# Design review: an antibody Fv against a Bacillales core-binding domain protein

The target was a core-binding (CB) domain-containing protein from Bacillales, possibly a single domain of it.

Target sequence: MEFGDFLRKNYHLGDKSVKDYISRLNVILNKGLYNGEKELTPSLIASVDREYPEDSHYRLTLKRYIEFQNKQKENRGGKNYG

Starting Fv: VH: QVQLQESGPGLVKPSETLSLTCTVSGGSVSDDEYRWGWIRQPPGKGLEWIGSIFNSEITYYNPSLKSRVTISVDTSKNQFSLKMNSMTAADTAVYYCARRGRMSVSVFGDLEEYIFDYWGQGTLVTVSS VL: QSALTQPPSVSGAPGQRVAISCTGSSALIGDENYVHWYQQLPRTAPKLLIYGNSFRPSGVPDRFSGSQSGTSASLVITGLQPEDEADYFCQSFDTSTSTRVFGTGTKVTVL

Predicted complex (target, then binder):
Amino acid sequence: MEFGDFLRKNYHLGDKSVKDYISRLNVILNKGLYNGEKELTPSLIASVDREYPEDSHYRLTLKRYIEFQNKQKENRGGKNYG
Amino acid sequence: QVQLQESGPGLVKPSETLSLTCTVSGGSVSDDEYRWGWIRQPPGKGLEWIGSIFNSEITYYNPSLKSRVTISVDTSKNQFSLKMNSMTAADTAVYYCARRGRMSVSVFGDLEEYIFDYWGQGTLVTVSS
Amino acid sequence: QSALTQPPSVSGAPGQRVAISCTGSSALIGDENYVHWYQQLPRTAPKLLIYGNSFRPSGVPDRFSGSQSGTSASLVITGLQPEDEADYFCQSFDTSTSTRVFGTGTKVTVL
Repeated sequence: MEFGDFLRKNYHLGDKSVKDYISRLNVILNKGLYNGEKELTPSLIASVDREYPEDSHYRLTLKRYIEFQNKQKENRGGKNYG
Repeated sequence: QVQLQESGPGLVKPSETLSLTCTVSGGSVSDDEYRWGWIRQPPGKGLEWIGSIFNSEITYYNPSLKSRVTISVDTSKNQFSLKMNSMTAADTAVYYCARRGRMSVSVFGDLEEYIFDYWGQGTLVTVSS
Repeated sequence: QSALTQPPSVSGAPGQRVAISCTGSSALIGDENYVHWYQQLPRTAPKLLIYGNSFRPSGVPDRFSGSQSGTSASLVITGLQPEDEADYFCQSFDTSTSTRVFGTGTKVTVL
């Protein structure tokens, strides 16, 4: 499952919105703001907000990307505790 | 309850710098949960966002005004301020300070926006010789 | 060039319904780009009336409601009261310029 498919399924986004999320994610990654953190920590939020102080969609993009990656690891691992 | 009060000169000469101060009471200007902003309204006209500040140092300005505007915080006085250079008659307006409070806007509960929830009463600034 | 366009004025008799439109580009109004509304009574500061398209802050009567569809948002006042006579401004965030933009404003007159 790709990030775009995750967004369409879980957040009911259309093609334009999905493209915007992928674009913002690429900008975040290219600036080195995200390095594989498993949680959206206050420090990580502060880094994104300092770069994009007025546009909350950048931290939302990162929040949903971390959610997507955590669900991918959960599904691939096949582990459930009981 | 938080209250905001603008202070500064009501008359500014053309080409001079406007300096306004907003005094915050019932809350703290250094509270990281909030952002602080300036908005103006020419007489009989609409509202124009000037800019915002948070964390005492992180600023963002309306691109149309960016070259002339500085917003700053004085935590010891619980105030934030606006400086606007090179004033002209077109800058005659009521100037408001306002707080931006964090509010949930997403039906999924995962997005919060900072929304102007408390405003000062405004101060008229006239630019005239 | 960002503009949120509102009708300059609307009017209604007490008890009637009025609606105020707010239209803009897809950079201003759309999926996950939320519209807020402010009421400005004569010679006073604006007051937050609606946020996130449709949420009412505490203390705002339920006769005020908001909605968004496509690139348009709407504020509806039902049971119009004399004290509702005011200017109303929508506000959003222009994602193309990272600018907070207010609508052109609508004067509501109670007949």

The site was largely helical. It combined a loop at Pro53, Glu54 and Asp55 with a basic stretch carrying Arg59, Lys63 and Arg64, and a flank running from Asn10 to Arg24.

HC and LC mark the binder's heavy and light chains, each numbered sequentially, and unmarked residues belong to the target. The structures were modeled, and every binding effect is a prediction drawn from them, not a measurement. Each trial was compared with the baseline, the best design up to that point.

## 1. HC F54Y+Y114N and LC E32I+F93Y

HC Phe54 rested against Asp49 and Pro53, HC Tyr114 grazed Arg59, and LC Phe93 covered Glu54 and Asp55. LC Glu32 hydrogen-bonded to Tyr21 and paired with Arg64.

The mutations were predicted to weaken binding greatly and were dropped. No reliable complex emerged. Isoleucine cannot make glutamate's polar contacts, a plausible cost, though it was not tested alone.

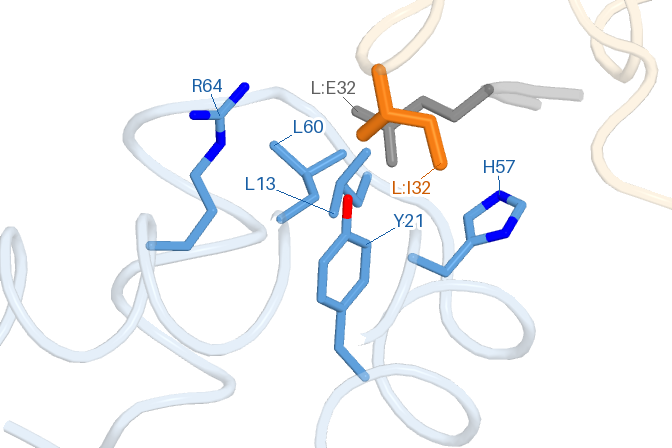
LC E32I near Tyr21, His57 and Arg64, with the old side chain gray, the new one orange and target residues blue. Each close-up shows one of several predicted models, with close polar atoms joined by dashes; the discussion ignores those that don't recur across predictions.

## 2. HC F108N and LC S26K+D31G

HC Phe108 lay against Tyr11 and His12, LC Ser26 brushed Lys16, and LC Asp31 hydrogen-bonded to Ser17.

This form was expected to grip the target far less tightly and was set aside. Its placement was uncertain. Losing an aromatic surface and a hydrogen bond, while adding positive charge near Lys16, may all have contributed.

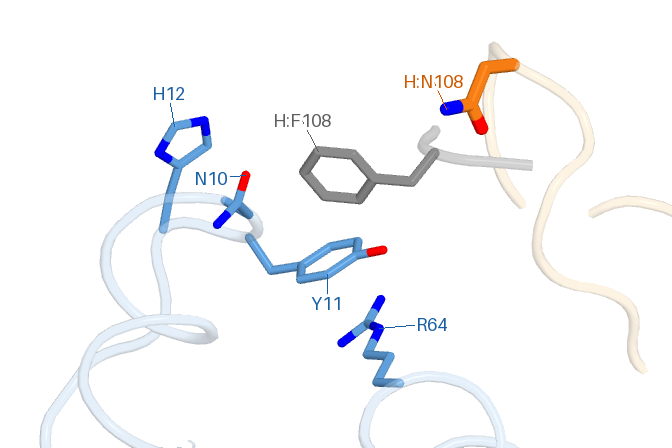
HC F108N overlaid on the baseline pose, near Tyr11 and His12.

## 3. HC F54L+D110N and LC F93Y

Here the mutations reached HC Asp110, which touched Leu60 and Lys63 and formed a salt bridge with Arg64. Both phenylalanines lay along the Pro53 loop.

Predicted binding was sharply diminished, so the baseline stood. The model gave no dependable arrangement, but neutral asparagine would forfeit the charge pairing with Arg64.

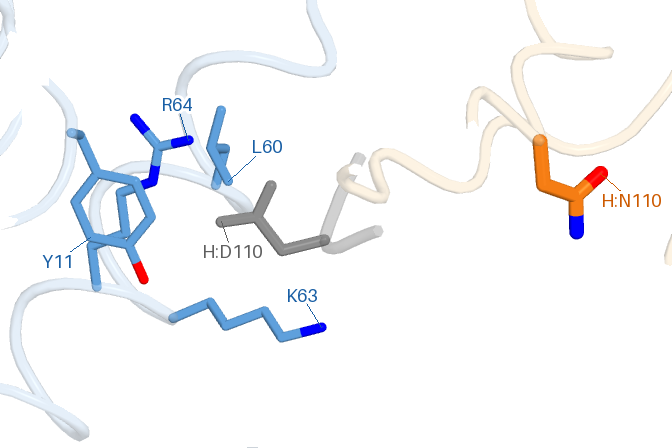
HC D110N overlaid on the baseline pose, near Leu60, Lys63 and Arg64.

## 4. HC Y60Q+Y114F and LC E32G+S98I

HC Tyr60 covered Pro53 and Glu54, and LC Glu32 engaged Tyr21, His57 and Arg64. HC Tyr114 and LC Ser98 only skimmed Arg59 and Glu54, respectively.

The set greatly weakened computed binding and was discarded. The complex was poorly defined, perhaps because ring packing and polar contacts were removed at separate parts of the site.

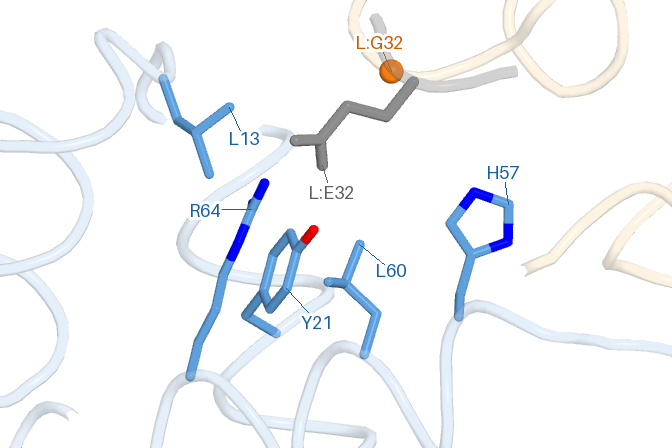
LC E32G overlaid on the baseline pose, near Tyr21, His57 and Arg64.

## 5. HC R35L+N55D+S106F

HC Arg35 paired with Asp49 and hydrogen-bonded to the Pro53 backbone, although it sat near the like-charged Arg59. HC Asn55 grazed Arg50, and HC Ser106 grazed Arg64.

This form had a much looser predicted grip and was rejected. No trustworthy structure resulted. Leucine would relieve any repulsion from Arg59, but arginine's polar contacts may have been worth more.

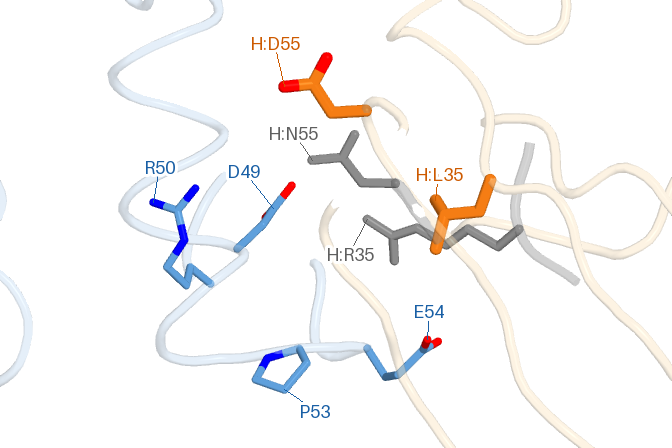
HC R35L+N55D near Asp49, Arg50 and Pro53.

## 6. HC F54Y+T59N+Y114W

This trial examined HC Phe54, which lay on Asp49 and Pro53, and the marginal contacts of HC Thr59 with Pro53 and HC Tyr114 with Arg59.

Modeled binding was heavily diminished, and nothing was kept. The binder could not be placed with confidence, and the old contacts did not explain so large a loss.

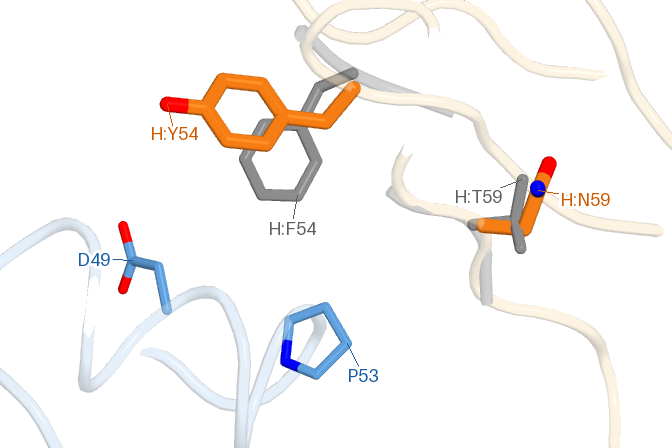
HC F54Y+T59N overlaid on the baseline pose, near Asp49 and Pro53.

## 7. HC R35K+I58F+D110N

HC Arg35 held Asp49 and the Pro53 backbone, HC Ile58 leaned on Arg50 and Pro53, and HC Asp110 paired with Arg64.

These mutations were predicted to weaken binding severely and were dropped. The geometry was unresolved. As in trial 3, neutralizing HC Asp110 was a suspect, though lysine's shorter reach or phenylalanine's bulk could also have mattered.

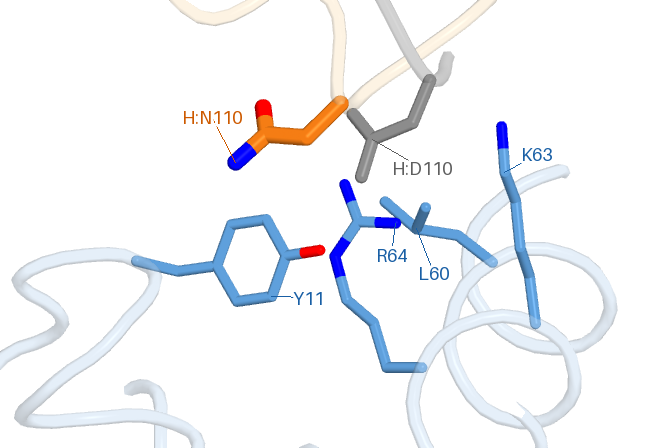
HC D110N near Leu60, Lys63 and Arg64.

## 8. HC S52G+F108W+D110L and LC S26T

HC Phe108 met Tyr11 and His12, while HC Asp110 met Leu60, Lys63 and Arg64. HC Ser52 lightly touched Glu54, as LC Ser26 did Lys16.

This form was computed to hold the target far less tightly, leaving the baseline unchanged. No credible docking emerged. Leucine probably suited the basic patch poorly, and tryptophan may have crowded its surroundings.

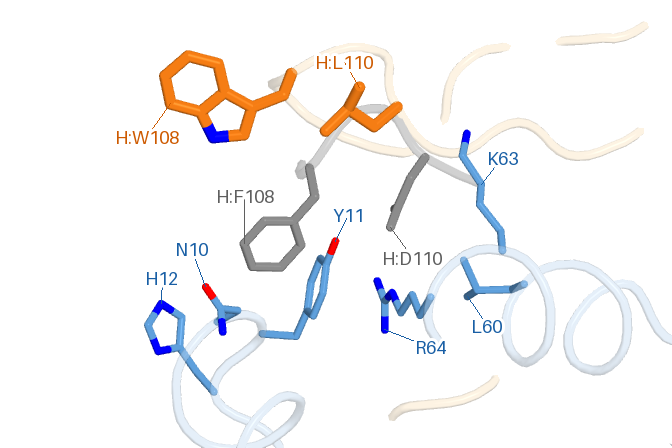
HC F108W+D110L overlaid on the baseline pose, near Tyr11, His12, Lys63 and Arg64.

## 9. HC F54Y and LC E32D+F55N+P57Y

Here HC Phe54, against Asp49 and Pro53, changed together with LC Glu32, the partner of Tyr21, His57 and Arg64. LC Phe55 and LC Pro57 had no stable target contact.

Predicted binding was enhanced, and all four mutations entered the baseline. LC Asp32 lacked the Arg64 salt bridge but nestled against Leu13 and Tyr21 and hydrogen-bonded to Tyr21 and His57. Neighboring LC Asp31 gained contacts with Leu13 and the Gly14 backbone. HC Tyr54 retained Pro53, the other mutated residues stayed off the target, and HC Glu112 lost a backbone hydrogen bond to Arg59.

The shorter acid may have let its loop settle closer while preserving hydrogen bonding that isoleucine and glycine side chains could not supply. No mutation was isolated, however, and HC F54Y had also appeared in two losing sets.

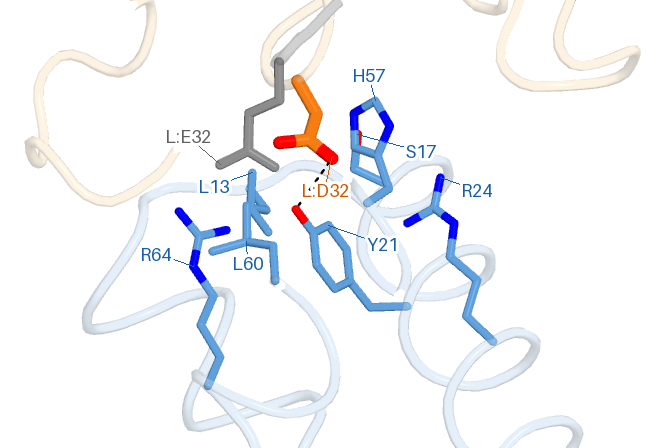
LC E32D near Leu13, Tyr21, His57 and Arg64.

## 10. HC Y60K+S106V+F108Y and LC A27T

In the new baseline, HC Tyr60 lay on Glu54 and HC Phe108 on Tyr11. LC Ala27 brushed Lys16, and HC Ser106 had no lasting contact.

The combination greatly weakened predicted binding and was discarded. HC Lys60 still met Glu54, but HC Tyr108 merely grazed Leu13. HC Asp110 lost Leu60, Lys63 and Arg64, and HC Arg102 approached the like-charged Arg59, suggesting that the CDR-H3 loop had been dislodged.

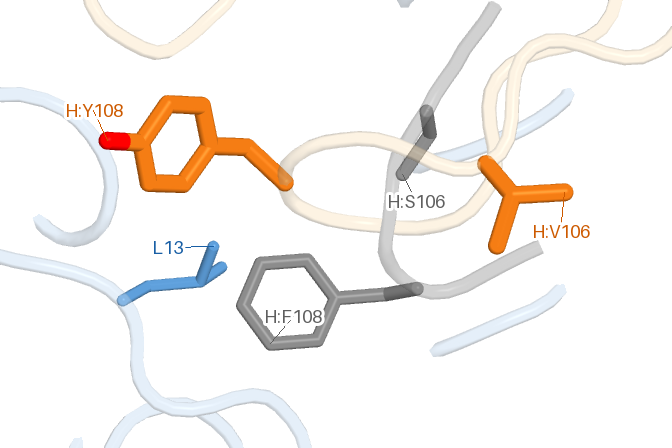
HC S106V+F108Y near Leu13, with the baseline binder overlaid on the new pose.

## 11. HC D31S+S52G+G101L

HC Ser52 skimmed Glu54, while HC Asp31 and HC Gly101 made no consistent target contact.

This form was predicted to grip more tightly and became the baseline. None of the new residues steadily touched the target. Elsewhere, HC Leu111 gained packing with His57 and LC Ser98 with Asp55, while LC Asp32 lost a hydrogen bond to His57. An indirect effect on loop shape was possible, but the contacts gave no clear explanation.

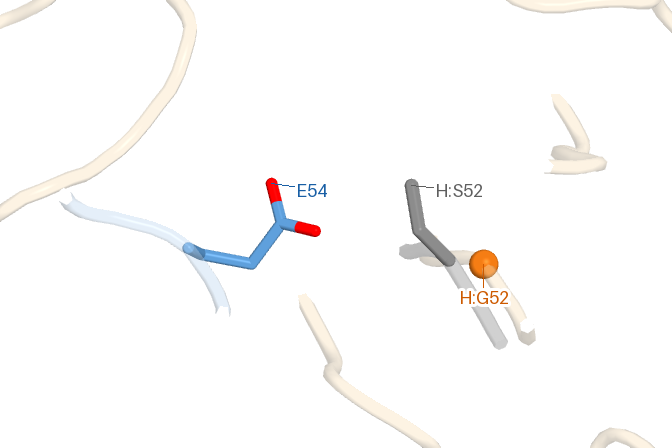
HC S52G near Glu54.

## 12. HC Y60S+R100M+F108Y

This trial examined HC Tyr60, which packed against and hydrogen-bonded to Glu54, and HC Arg100, which formed a salt bridge with it. HC Phe108 rested on Tyr11.

Computed binding was strongly diminished, so the baseline stood. HC Ser60 still touched Glu54 and HC Tyr108 kept Tyr11, but HC Met100 disengaged. LC Arg100 also lost its bond to the Glu54 backbone, and LC Phe93 its contact with His57. A weaker network around Glu54 was the likely cause.

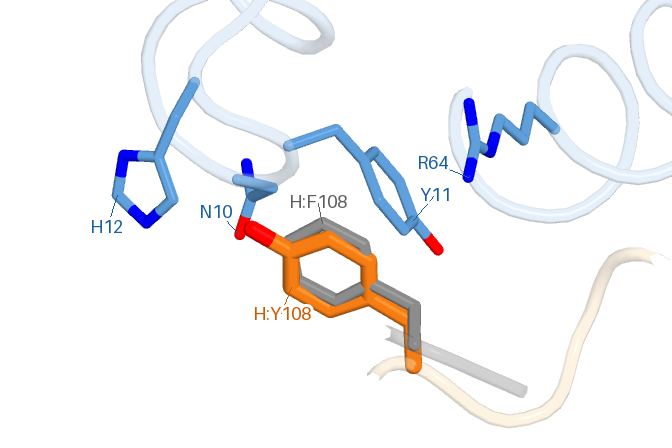
HC F108Y near Tyr11 and His12.

## 13. HC Y54K+Y60D+R100I

HC Tyr54 lay against Pro53, while HC Tyr60 and HC Arg100 both held Glu54.

The mutations were expected to weaken binding drastically and were rejected. No reliable complex was obtained. Removing a positive partner of Glu54 while placing an acid beside it plausibly turned attraction into repulsion.

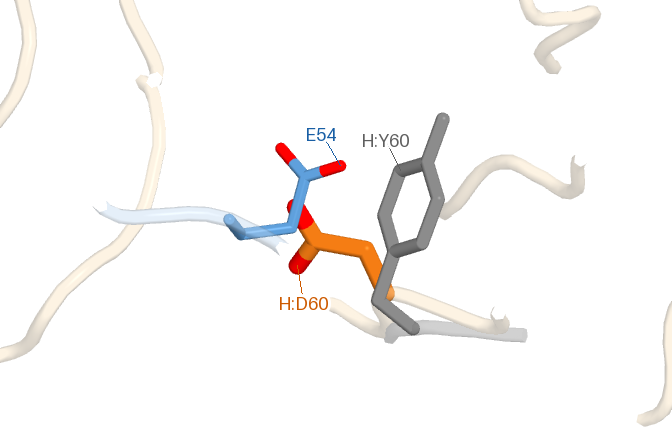
HC Y60D overlaid on the baseline pose, near Glu54.

## 14. HC D32S+S104V+L111D

HC Leu111 sat against Ser56, His57 and Leu60. Neither HC Asp32 nor HC Ser104 steadily reached the target.

This form gripped more tightly in the prediction, and all three mutations were carried forward. HC Asp111 hydrogen-bonded to Ser56 and kept Leu60, while the other two positions stayed out of contact. HC Arg35 regained its Asp49 salt bridge, HC Tyr54 bonded to the Asp49 backbone, and the HC Asp110 backbone bonded to Lys63. Contacts from HC Glu112 to Ser56, LC Thr95 to Lys16 and LC Ser98 to Asp55 disappeared.

Aspartate, branched like leucine but charged, may have better suited this polar, basic helix, although its share of the gain was not isolated.

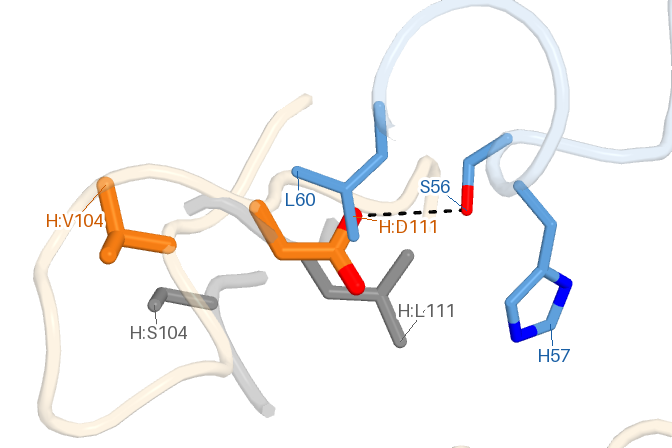
HC S104V+L111D with Ser56, His57 and Leu60.

## 15. HC Y60F+R100Y and LC S98A

Here the mutations involved HC Tyr60, lying over Pro53 and Glu54, HC Arg100, paired with Glu54, and LC Ser98, brushing Asp55.

Predicted binding was diminished, and the set was dropped. HC Phe60 preserved the packing, but HC Tyr100 and LC Ala98 only grazed Glu54, and LC Arg100 lost its bond to that residue's backbone. The missing salt bridge probably hurt, while the retained ring may have limited the damage.

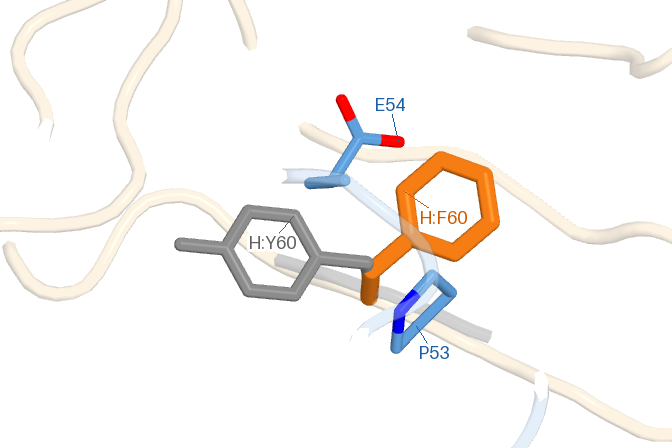
HC Y60F near Pro53 and Glu54.

## 16. HC F108V+Y114E and LC F93Y+T95W

HC Phe108 covered Tyr11 and His12, and LC Phe93 covered Glu54 and Asp55. HC Tyr114 skimmed Arg59, while LC Thr95 lightly touched Lys16, Asp20, Arg24 and His57.

The set greatly weakened modeled binding and was not kept. Its orientation remained uncertain. Valine may have been too small to replace the ring, and tryptophan too large for threonine's space.

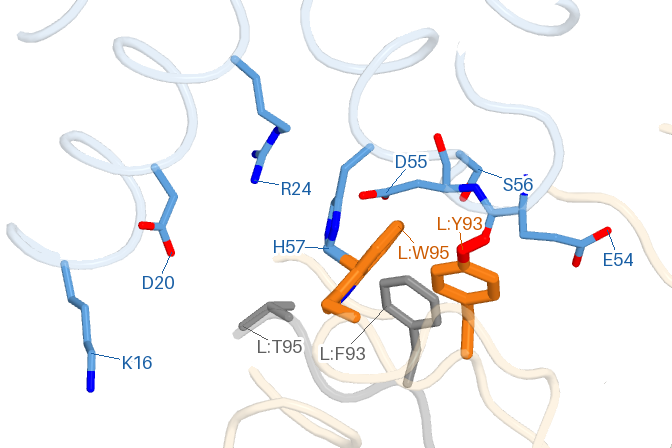
LC F93Y+T95W near Lys16, Arg24, Glu54 and Asp55.

## 17. HC Y54F+R100L and LC F93Y

HC Tyr54 bonded to the Asp49 backbone and touched Pro53. HC Arg100 paired with Glu54, and LC Phe93 lay on Glu54 and Asp55.

This form was predicted to grip far less tightly and was discarded. Both rings still packed, and HC Trp49 gained a hydrogen bond to Glu54. However, HC Leu100 made no stable contact, HC Ile58 left Pro53, and LC Arg100 again released the Glu54 backbone. Losing HC Arg100 was the likeliest cause, perhaps compounded by removing the HC Tyr54 hydroxyl.

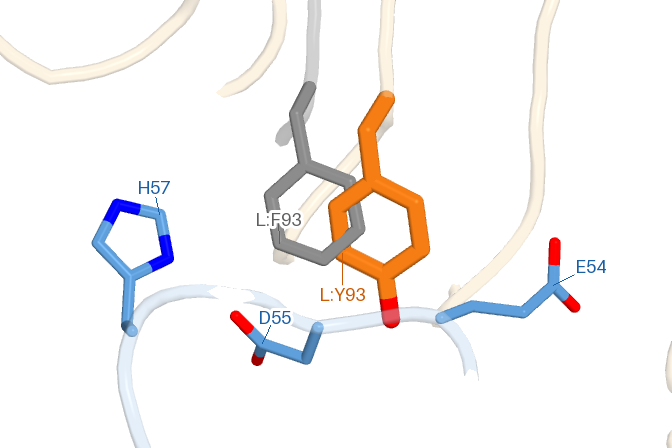
LC F93Y near Glu54, Asp55 and His57.

## The resulting design and what the target favored

The best design came from trial 14 and was predicted to bind far better than the start, with a confidently modeled interface. It carried HC D31S+D32S+S52G+F54Y+G101L+S104V+L111D and LC E32D+F55N+P57Y.

Final Fv: VH: QVQLQESGPGLVKPSETLSLTCTVSGGSVSSSEYRWGWIRQPPGKGLEWIGGIYNSEITYYNPSLKSRVTISVDTSKNQFSLKMNSMTAADTAVYYCARRLRMVVSVFGDDEEYIFDYWGQGTLVTVSS VL: QSALTQPPSVSGAPGQRVAISCTGSSALIGDDNYVHWYQQLPRTAPKLLIYGNSNRYSGVPDRFSGSQSGTSASLVITGLQPEDEADYFCQSFDTSTSTRVFGTGTKVTVL

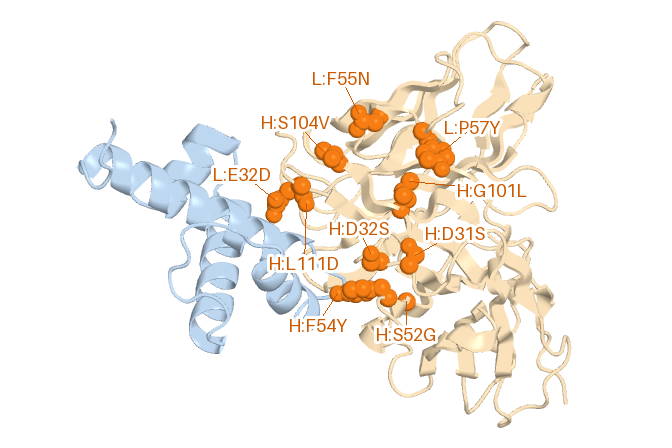
The final complex, with the target pale blue, the binder pale orange and mutated side chains as orange spheres.

The predictions favored positive charge and aromatic rings around the target's Pro53 loop. HC Arg100 and LC Arg100 paired with Glu54, and HC Arg35 with Asp49, while HC Trp49, HC Tyr54, HC Tyr60 and LC Phe93 supplied packing. HC Phe108 covered Tyr11 and His12.

On the basic and polar surfaces, they favored short acids: HC Asp110 at Lys63 and Arg64, HC Asp111 at Ser56, LC Asp31 at Gly14 and Ser17, and LC Asp32 at Tyr21 and His57, with a salt bridge to Arg24 in the final model.

They disfavored every set that replaced HC Arg35, HC Tyr60, HC Arg100 or HC Phe108, removed the charge at HC position 110 or LC position 32, or included LC F93Y. Because mutations always came in groups, these preferences remained inferences, with the clearest support for preserving the salt bridges to Glu54 and the one from HC Asp110 to Arg64.